Student: The target is an FHA domain-containing protein from a Verrucomicrobiales bacterium: MFFLCIYKGKERMIEVERRQIIIGRPSSSLGHPDLNLQPDKNVSRRHARIFLKDGCYWIEDLGSRLGVLVNGLRVKDPRRVTFGDRILIGRTEVRMVSTELQK

The starting binder is this nanobody: QVQLQESGGGLVQAGGSLRLSCAASGRTSSIFRMGWFRQAPGKEREFVAAINWSGGSTNYADSVKGRFTISRDNAKNTVYLQMNSLKPEDTAVYYCAAVALRGFLREFQYWGQGTQVTVSS

Predicted starting complex, target first:
């Protein structure tokens, strides 16, 4: 899975090879998340989770301080996400990068 | 610093083939993985293929599996993308990218300028 992360105008393309992806910041007690959004200090240590279920990707807020927005709407319960959705975590925009042809 | 230079783009008829090259220069001994991304006008950038510098493990986007092959020549610090059975929807700017530092995060830190591939019907 590839993620485009945009923080303060800087883009980062990050590859993560897992079926479940923990998004957050590192800490001494919890170690490194699968998707590390440093240097964004507004990101919780365990902020969100992206996971594959029934052939679809889902996002879940893991009790973060600032919450998770998808296309400007707050995530209250796990919901579907797809390529091109704008996911806001802290002040970082996260996008899943498509591996399929875009129409 | 690592510099990447793509070449081999151009105009080709549907069903045709094209071979892209990406030459790396600078601190190339730190490269762990290289790959290709593409972006069509008005579309978001998408993954195409990647290869590990050591061991040669490869990954492909579903849209190109069976048609595209990524390979490397470590002596030339170069990766190749062999594109066969090209379709009009493969039309895009193709970008080479590299992961040069290994930590807990595989970040594509270095990017080429891109090479245009145009597939006509």
């Amino acid at each position: 899975m590839f993620f485009l992360c945009i923080y303060k105008g800087k883009e980062r393309m990050i590859e993560v090879e897992r079926r479940q992806i923990i998004i957050g910041r590192p800490s001494s007690s919890l170690g490194h998340p699968d998707l590390n959004l440093q240097p964004d200090k507004n990101v919780s240590r365990r902020h969100a989770r992206i996971f594959l279920k029934d052939g679809c990707y889902w996002i879940e807020d893991l009790g973060s301080r600032l919450g998770v927005l998808v296309n400007g709407l707050r995530v209250k319960d796990p919901r579907r996400v797809t390529f091109g959705d704008r996911i806001l975590i802290g002040r970082t925009e996260v996008r899943m990068v498509s591996t399929e042809l875009q129409k | 610093q690592v510099q990447l230079q793509e070449s081999g783009g151009g105009l080709v008829q549907a069903g045709g083939s094209l071979r892209l090259s990406c030459a790396a220069s600078g601190r190339t001994s730190s490269i762990f993985r290289m790959g290709w991304f593409r972006q069509a006008p008005g579309k978001e950038r998408e993954f195409v293929a990647a290869i590990n510098w050591s061991g040669g493990s490869t990954n492909y986007a579903d849209s190109v599996k069976g048609r595209f092959t990524i390979s490397r020549d470590n002596a030339k610090n170069t990766v190749y993308l062999q594109m066969n059975s090209l379709k009009p929807e493969d039309t895009a700017v193709y970008y080479c990218a590299a992961v040069a530092l290994r930590g807990f995060l595989r970040e594509f830190q270095y990017w080429g300028q891109g090479t245009q591939v145009t597939v006509s019907s």

Where do they meet?

Tutor: The structures come from modelling, and every effect on binding is computed rather than measured. Numbering runs sequentially along each chain, not by an antibody scheme. The binder's CDR3 makes backbone hydrogen bonds with Met13 and Glu15 on a target strand that also carries Arg12 and Ile14. The target's Phe2 and Met13 form a hydrophobic patch, met by aromatic side chains from the framework and CDR3, while its loops present Glu17, His32, Asp34 and Asn36. Each candidate is built from and compared with the reference, the best design so far.

Student: What happens with threonine in place of Arg33, in CDR1?

Tutor: Computed binding goes down sharply. Arg33 forms a salt bridge with the target's Glu15, and with threonine the binder has no reliable placement. A short, neutral side chain probably cannot replace that charge pairing.

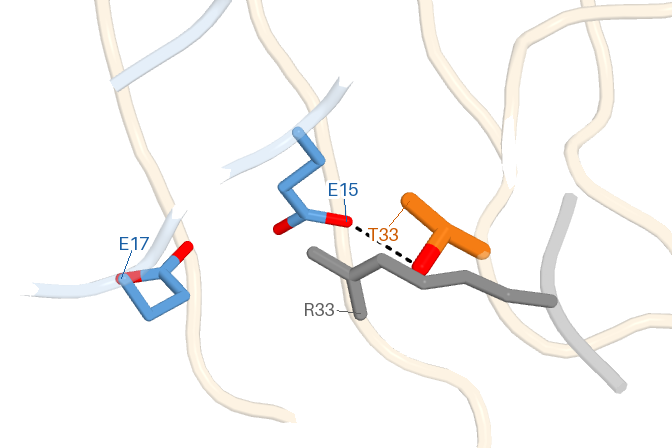
Threonine in place of Arg33 near target Glu15 and Glu17, with the old side chain gray, the new orange and the target's residues blue. Throughout, dashed lines are the polar contacts of just the one model drawn; the discussion ignores those that don't recur across predictions.

Student: And methionine in place of Arg33, with leucine in place of Phe104 in CDR3?

Tutor: This is a far poorer predicted binder. The old residues meet the target's Glu15 and His32 respectively; the new ones cannot be placed with confidence. Methionine lacks the charge and leucine the ring, and either loss could contribute.

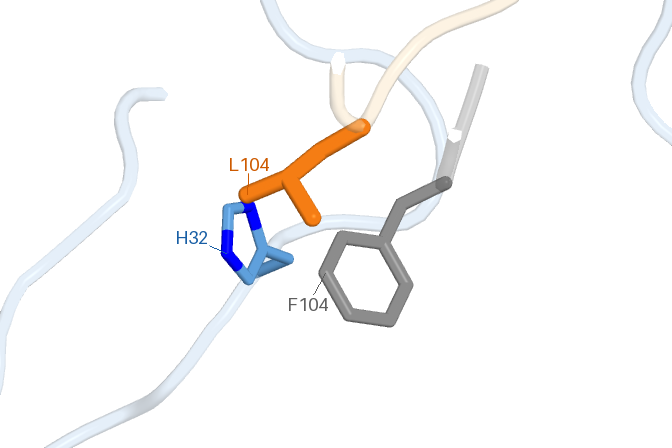
Leucine in place of Phe104, overlaid on the reference pose beside target His32.

Student: What about phenylalanine in place of Asn59 in CDR2, and lysine in place of Arg106 in CDR3?

Tutor: Together they are predicted to impair binding severely. Asn59 only grazes the target's Glu17, whereas Arg106 forms salt bridges with both Glu15 and Glu17. Lysine keeps the charge, yet no dependable arrangement emerges, and the two effects cannot be separated.

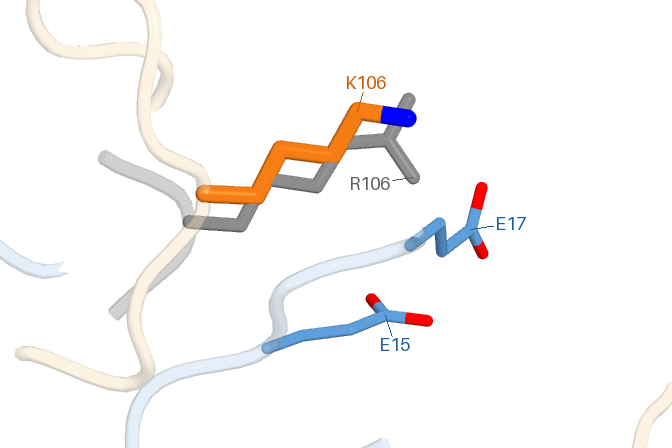
Lysine in place of Arg106, with target Glu15 and Glu17.

Student: Suppose we have glycine in place of Arg33 and valine in place of Glu107 in CDR3?

Tutor: That is predicted to be strongly deleterious. Glu107 lies against the target's Arg12 and Ile14, pairing its charge with Arg12. The changes remove the charges behind both that salt bridge and the one from Arg33, which may explain why the modelled complex is uncertain.

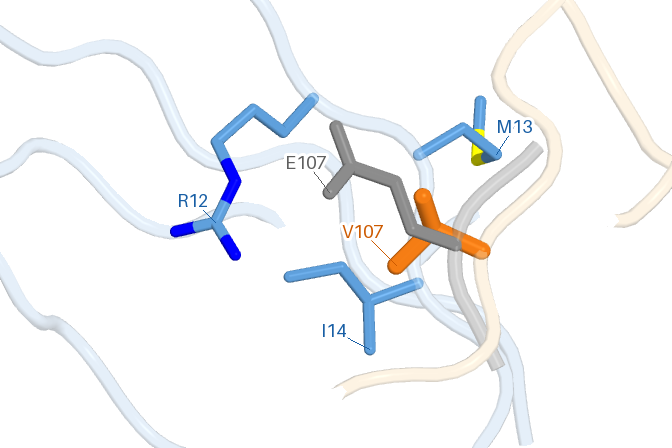
Valine in place of Glu107, overlaid on the reference pose with target Arg12, Met13 and Ile14.

Student: How does glutamine in place of Leu105, in CDR3, fare?

Tutor: It is predicted to improve binding, and this candidate becomes the reference. Leucine rests against the target's Ile14 and Asn36. Glutamine keeps both contacts and adds a hydrogen bond to the Asn36 backbone. Its amide apparently satisfies a polar group that leucine cannot.

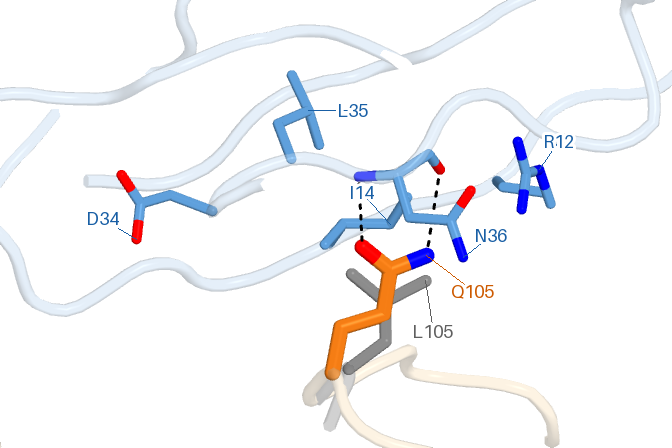
Glutamine in place of Leu105, with target Arg12, Ile14, Asp34, Leu35 and Asn36.

Student: What of glutamine in place of Asn59, with valine in place of Phe108 in CDR3?

Tutor: The pair is predicted to be about neutral, so neither is kept. Like phenylalanine, valine covers the target's Phe2 and Met13 and makes a backbone hydrogen bond with Met13. Position 59 stays peripheral. Elsewhere, the binder's Arg106 loses its salt bridges, while Arg33 and Phe37 gain packing against target Glu15 and Val97 respectively, perhaps in compensation.

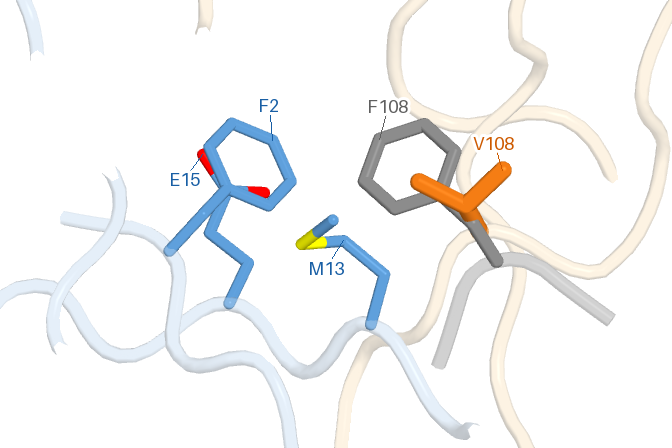
Valine in place of Phe108, with target Phe2, Met13 and Glu15.

Student: And tyrosine in place of Arg33, plus leucine in place of Arg106?

Tutor: Computed binding falls steeply. Both arginines pair with the target's Glu15, and Arg106 also reaches Glu17. Removing two positive charges beside these acidic residues plausibly explains why the candidate finds no convincing fit.

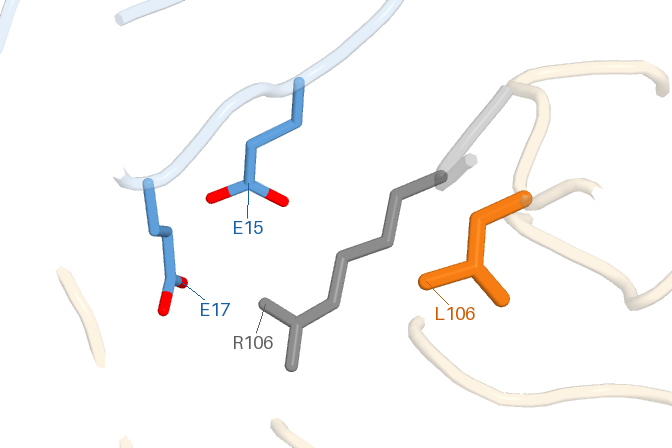
Leucine in place of Arg106, overlaid on the reference pose with target Glu15 and Glu17.

Student: How about methionine in place of Arg33 and isoleucine in place of Phe104?

Tutor: The result is a much poorer predicted binder. It gives up the charge facing target Glu15 and the ring against target His32. Its placement is too uncertain to say what the new side chains touch.

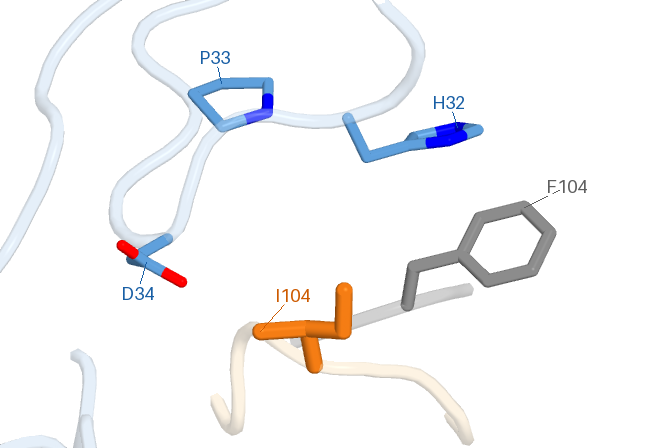
Isoleucine in place of Phe104, overlaid on the reference pose with target His32, Pro33 and Asp34.

Student: What follows from arginine in place of Asn59 and methionine in place of Phe108?

Tutor: A large drop in computed binding. Asn59 merely brushes the target's Glu15, Glu17 and Glu100, while Phe108 sits on the hydrophobic patch. Both replacements look chemically reasonable, but no trustworthy pose results, and the contacts do not explain why.

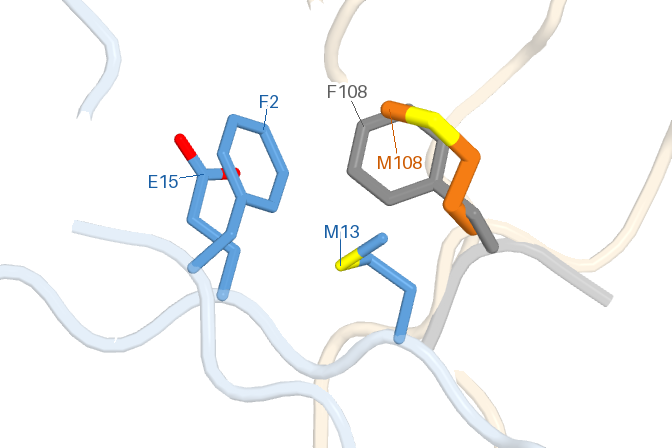
Methionine in place of Phe108, with target Phe2, Met13 and Glu15.

Student: And methionine in place of Arg33 alongside tyrosine in place of Phe108?

Tutor: These are predicted to be highly deleterious together. Met33 makes no stable contact, so its position's salt bridge to target Glu15 is gone. Tyr108 still touches target Phe2 and keeps the backbone bond to Met13, but no longer packs against Met13. Both losses may matter.

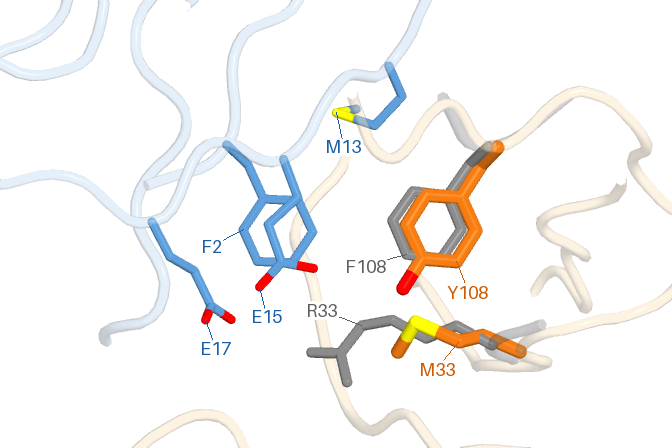
Tyrosine in place of Phe108 and methionine in place of Arg33, with target Phe2, Met13, Glu15 and Glu17.

Student: What does aspartate in place of Phe108 do alone?

Tutor: It is predicted to impair binding greatly. The ring that covers target Phe2 and Met13 is gone, and the binder has no clear position. Burying a carboxylate against that nonpolar surface is probably costly.

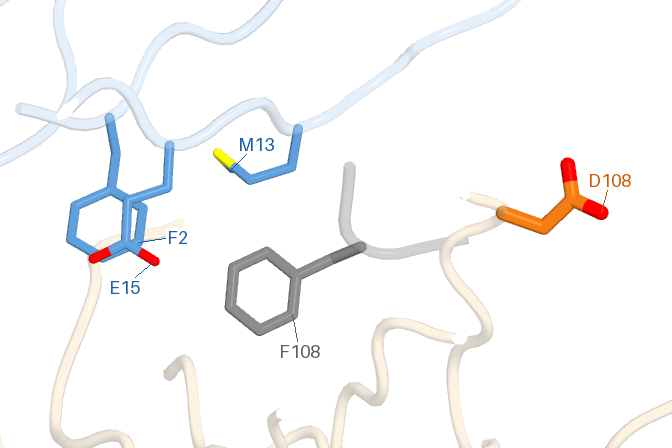
Aspartate in place of Phe108, overlaid on the reference pose with target Phe2, Met13 and Glu15.

Student: And aspartate in place of Asn59, with alanine in place of Phe108?

Tutor: Computed binding again goes far down, with no reliable complex. Alanine may be too small to cover the target's Phe2 and Met13, and Asp59 could be repelled by the target's nearby glutamates.

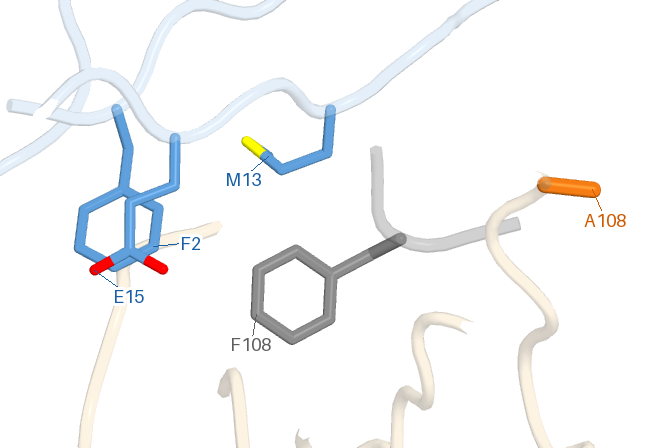
Alanine in place of Phe108, overlaid on the reference pose with target Phe2, Met13 and Glu15.

Student: What about asparagine in place of Arg33?

Tutor: That makes a far poorer predicted binder. A hydrogen bond to target Glu15 replaces the salt bridge, and the binder shifts. Despite some new framework contacts, Phe37 leaves target Phe2, Arg106 loses its bridge to target Glu17, and Glu107 stops packing against target Arg12. This suggests that arginine's charge and reach help hold the whole arrangement.

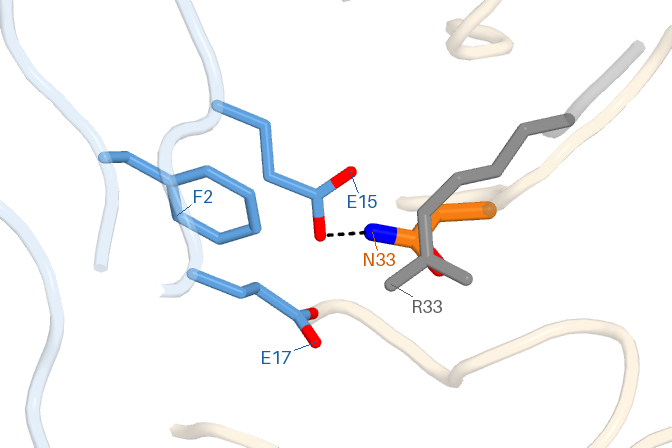
Asparagine in place of Arg33, with target Phe2, Glu15 and Glu17.

Student: How does serine in place of Phe104 compare?

Tutor: It is predicted to be roughly neutral, and the reference stands. Serine still touches the target's His32 and adds a hydrogen bond to it, while the binder's Phe47 gains contact with target Thr99. These may offset the missing ring.

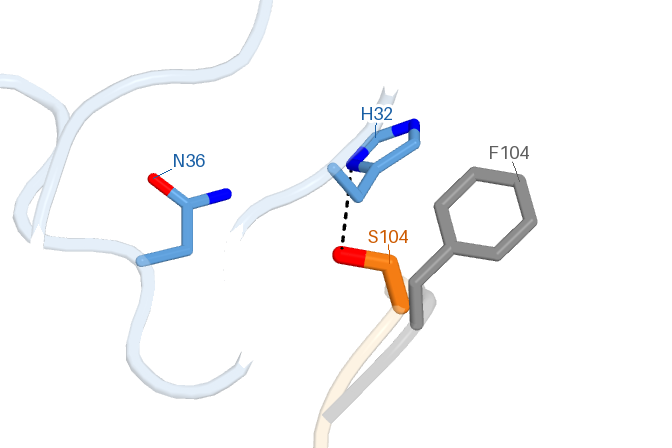
Serine in place of Phe104, with target His32 and Asn36.

Student: And leucine in place of Gln105, with leucine in place of Phe108?

Tutor: The combination is predicted to impair binding heavily. Leu105 cannot make glutamine's hydrogen bond to target Asn36, and no credible pose appears. Since the starting design accommodates Leu105, Leu108 probably contributes, perhaps because its shape fits the hydrophobic patch poorly.

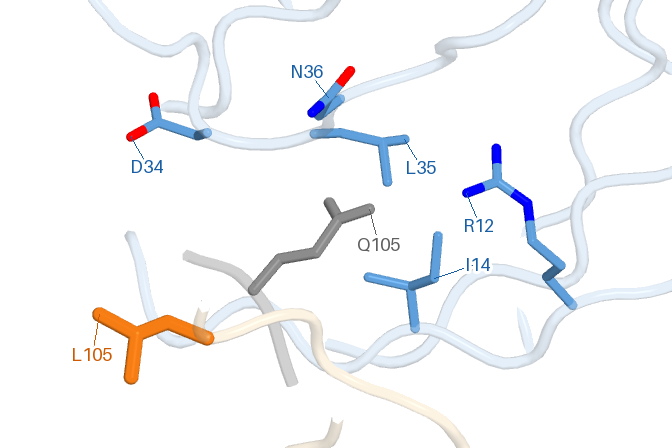
Leucine in place of Gln105, overlaid on the reference pose with target Arg12, Ile14, Asp34, Leu35 and Asn36.

Student: What happens with tyrosine in place of Phe104 and histidine in place of Arg106?

Tutor: Computed binding goes up, and both changes enter the reference. Where phenylalanine touches only the target's His32, tyrosine also reaches Asp34 and Asn36 and hydrogen bonds to Asn36. His106 keeps the backbone bond to target Glu15 but gives up arginine's packing and salt bridges, and Gln105 loses its packing against Asn36. Tyrosine's wider contact may outweigh those losses, though this candidate cannot assign the credit.

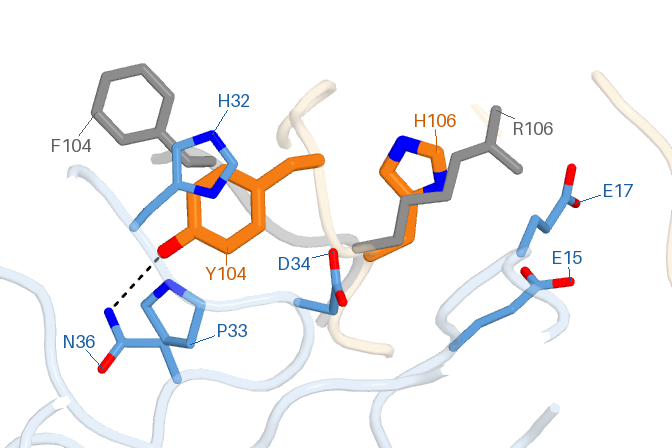
Histidine in place of Arg106 and tyrosine in place of Phe104, with target Glu15, Glu17, His32, Pro33, Asp34 and Asn36.

Student: And isoleucine in place of Tyr104?

Tutor: The change is predicted to be deleterious. Isoleucine touches only the target's Asp34, losing His32 and Asn36. It seems to lack the reach and polar tip that suit this loop.

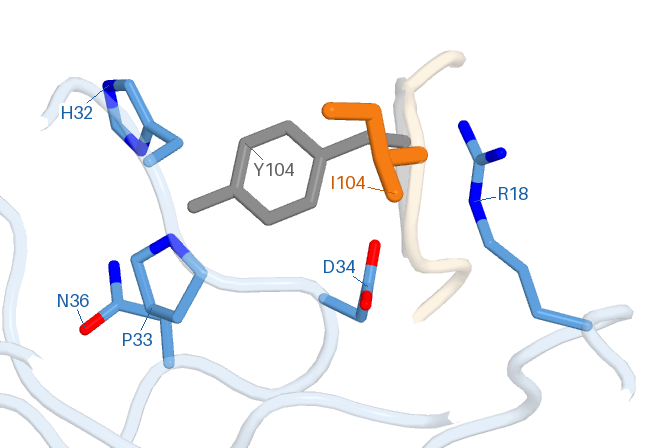
Isoleucine in place of Tyr104, with target Arg18, His32, Pro33, Asp34 and Asn36.

Student: What about phenylalanine in place of Tyr104, with methionine in place of Gln105?

Tutor: This candidate is a much poorer predicted binder. Phe104 retains only target His32, while Met105 lies against target Ile14, Leu35 and Asn36. Both hydrogen bonds to Asn36 disappear, and methionine's extra packing apparently cannot make up for them.

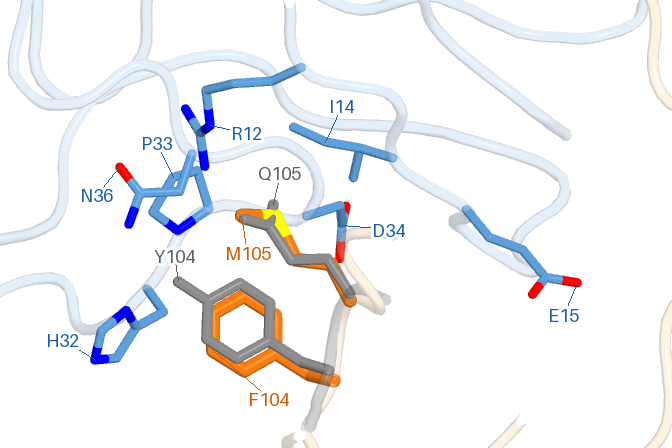
Methionine in place of Gln105 and phenylalanine in place of Tyr104, with target residues including Ile14, His32, Asp34 and Asn36.

Student: Which design comes out best overall?

Tutor: The one with tyrosine in place of Phe104, glutamine in place of Leu105 and histidine in place of Arg106. It is a far better predicted binder than the starting design, with a confidently modelled interface: QVQLQESGGGLVQAGGSLRLSCAASGRTSSIFRMGWFRQAPGKEREFVAAINWSGGSTNYADSVKGRFTISRDNAKNTVYLQMNSLKPEDTAVYYCAAVALRGYQHEFQYWGQGTQVTVSS

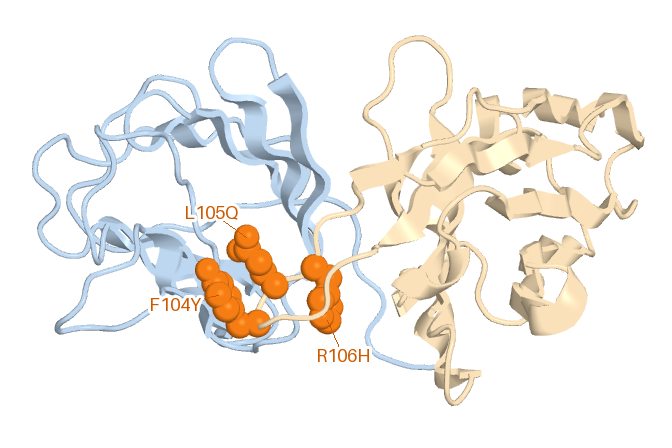
The whole final complex, with the target pale blue, the binder pale orange and the side chains that differ from the start as orange spheres.

Student: So what does this target want from a binder?

Tutor: The predictions favor a CDR3 whose backbone pairs with the target's Met13 and Glu15, supported by Arg33 opposite Glu15 and Glu107 opposite Arg12. At the target's loop around Asn36, they favor side chains that both pack and hydrogen bond, as Tyr104 and Gln105 do. Position 106 can do without salt bridges, at least as histidine beside Tyr104.

The target's Phe2 and Met13 call for hydrophobic cover from the binder's Phe37, Phe47, Phe108 and Trp111. Valine is tolerated at 108 alongside Gln59, but hydrophobicity alone is no guarantee. Framework residues Glu44, Arg45 and Lys65 add salt bridges to target Arg95, Glu11 and Glu100 respectively, though no candidate tests them.

The predictions argue against replacing Arg33 with a neutral residue, putting a negative charge at 108, or trading the hydrogen bonds to target Asn36 for purely nonpolar contact.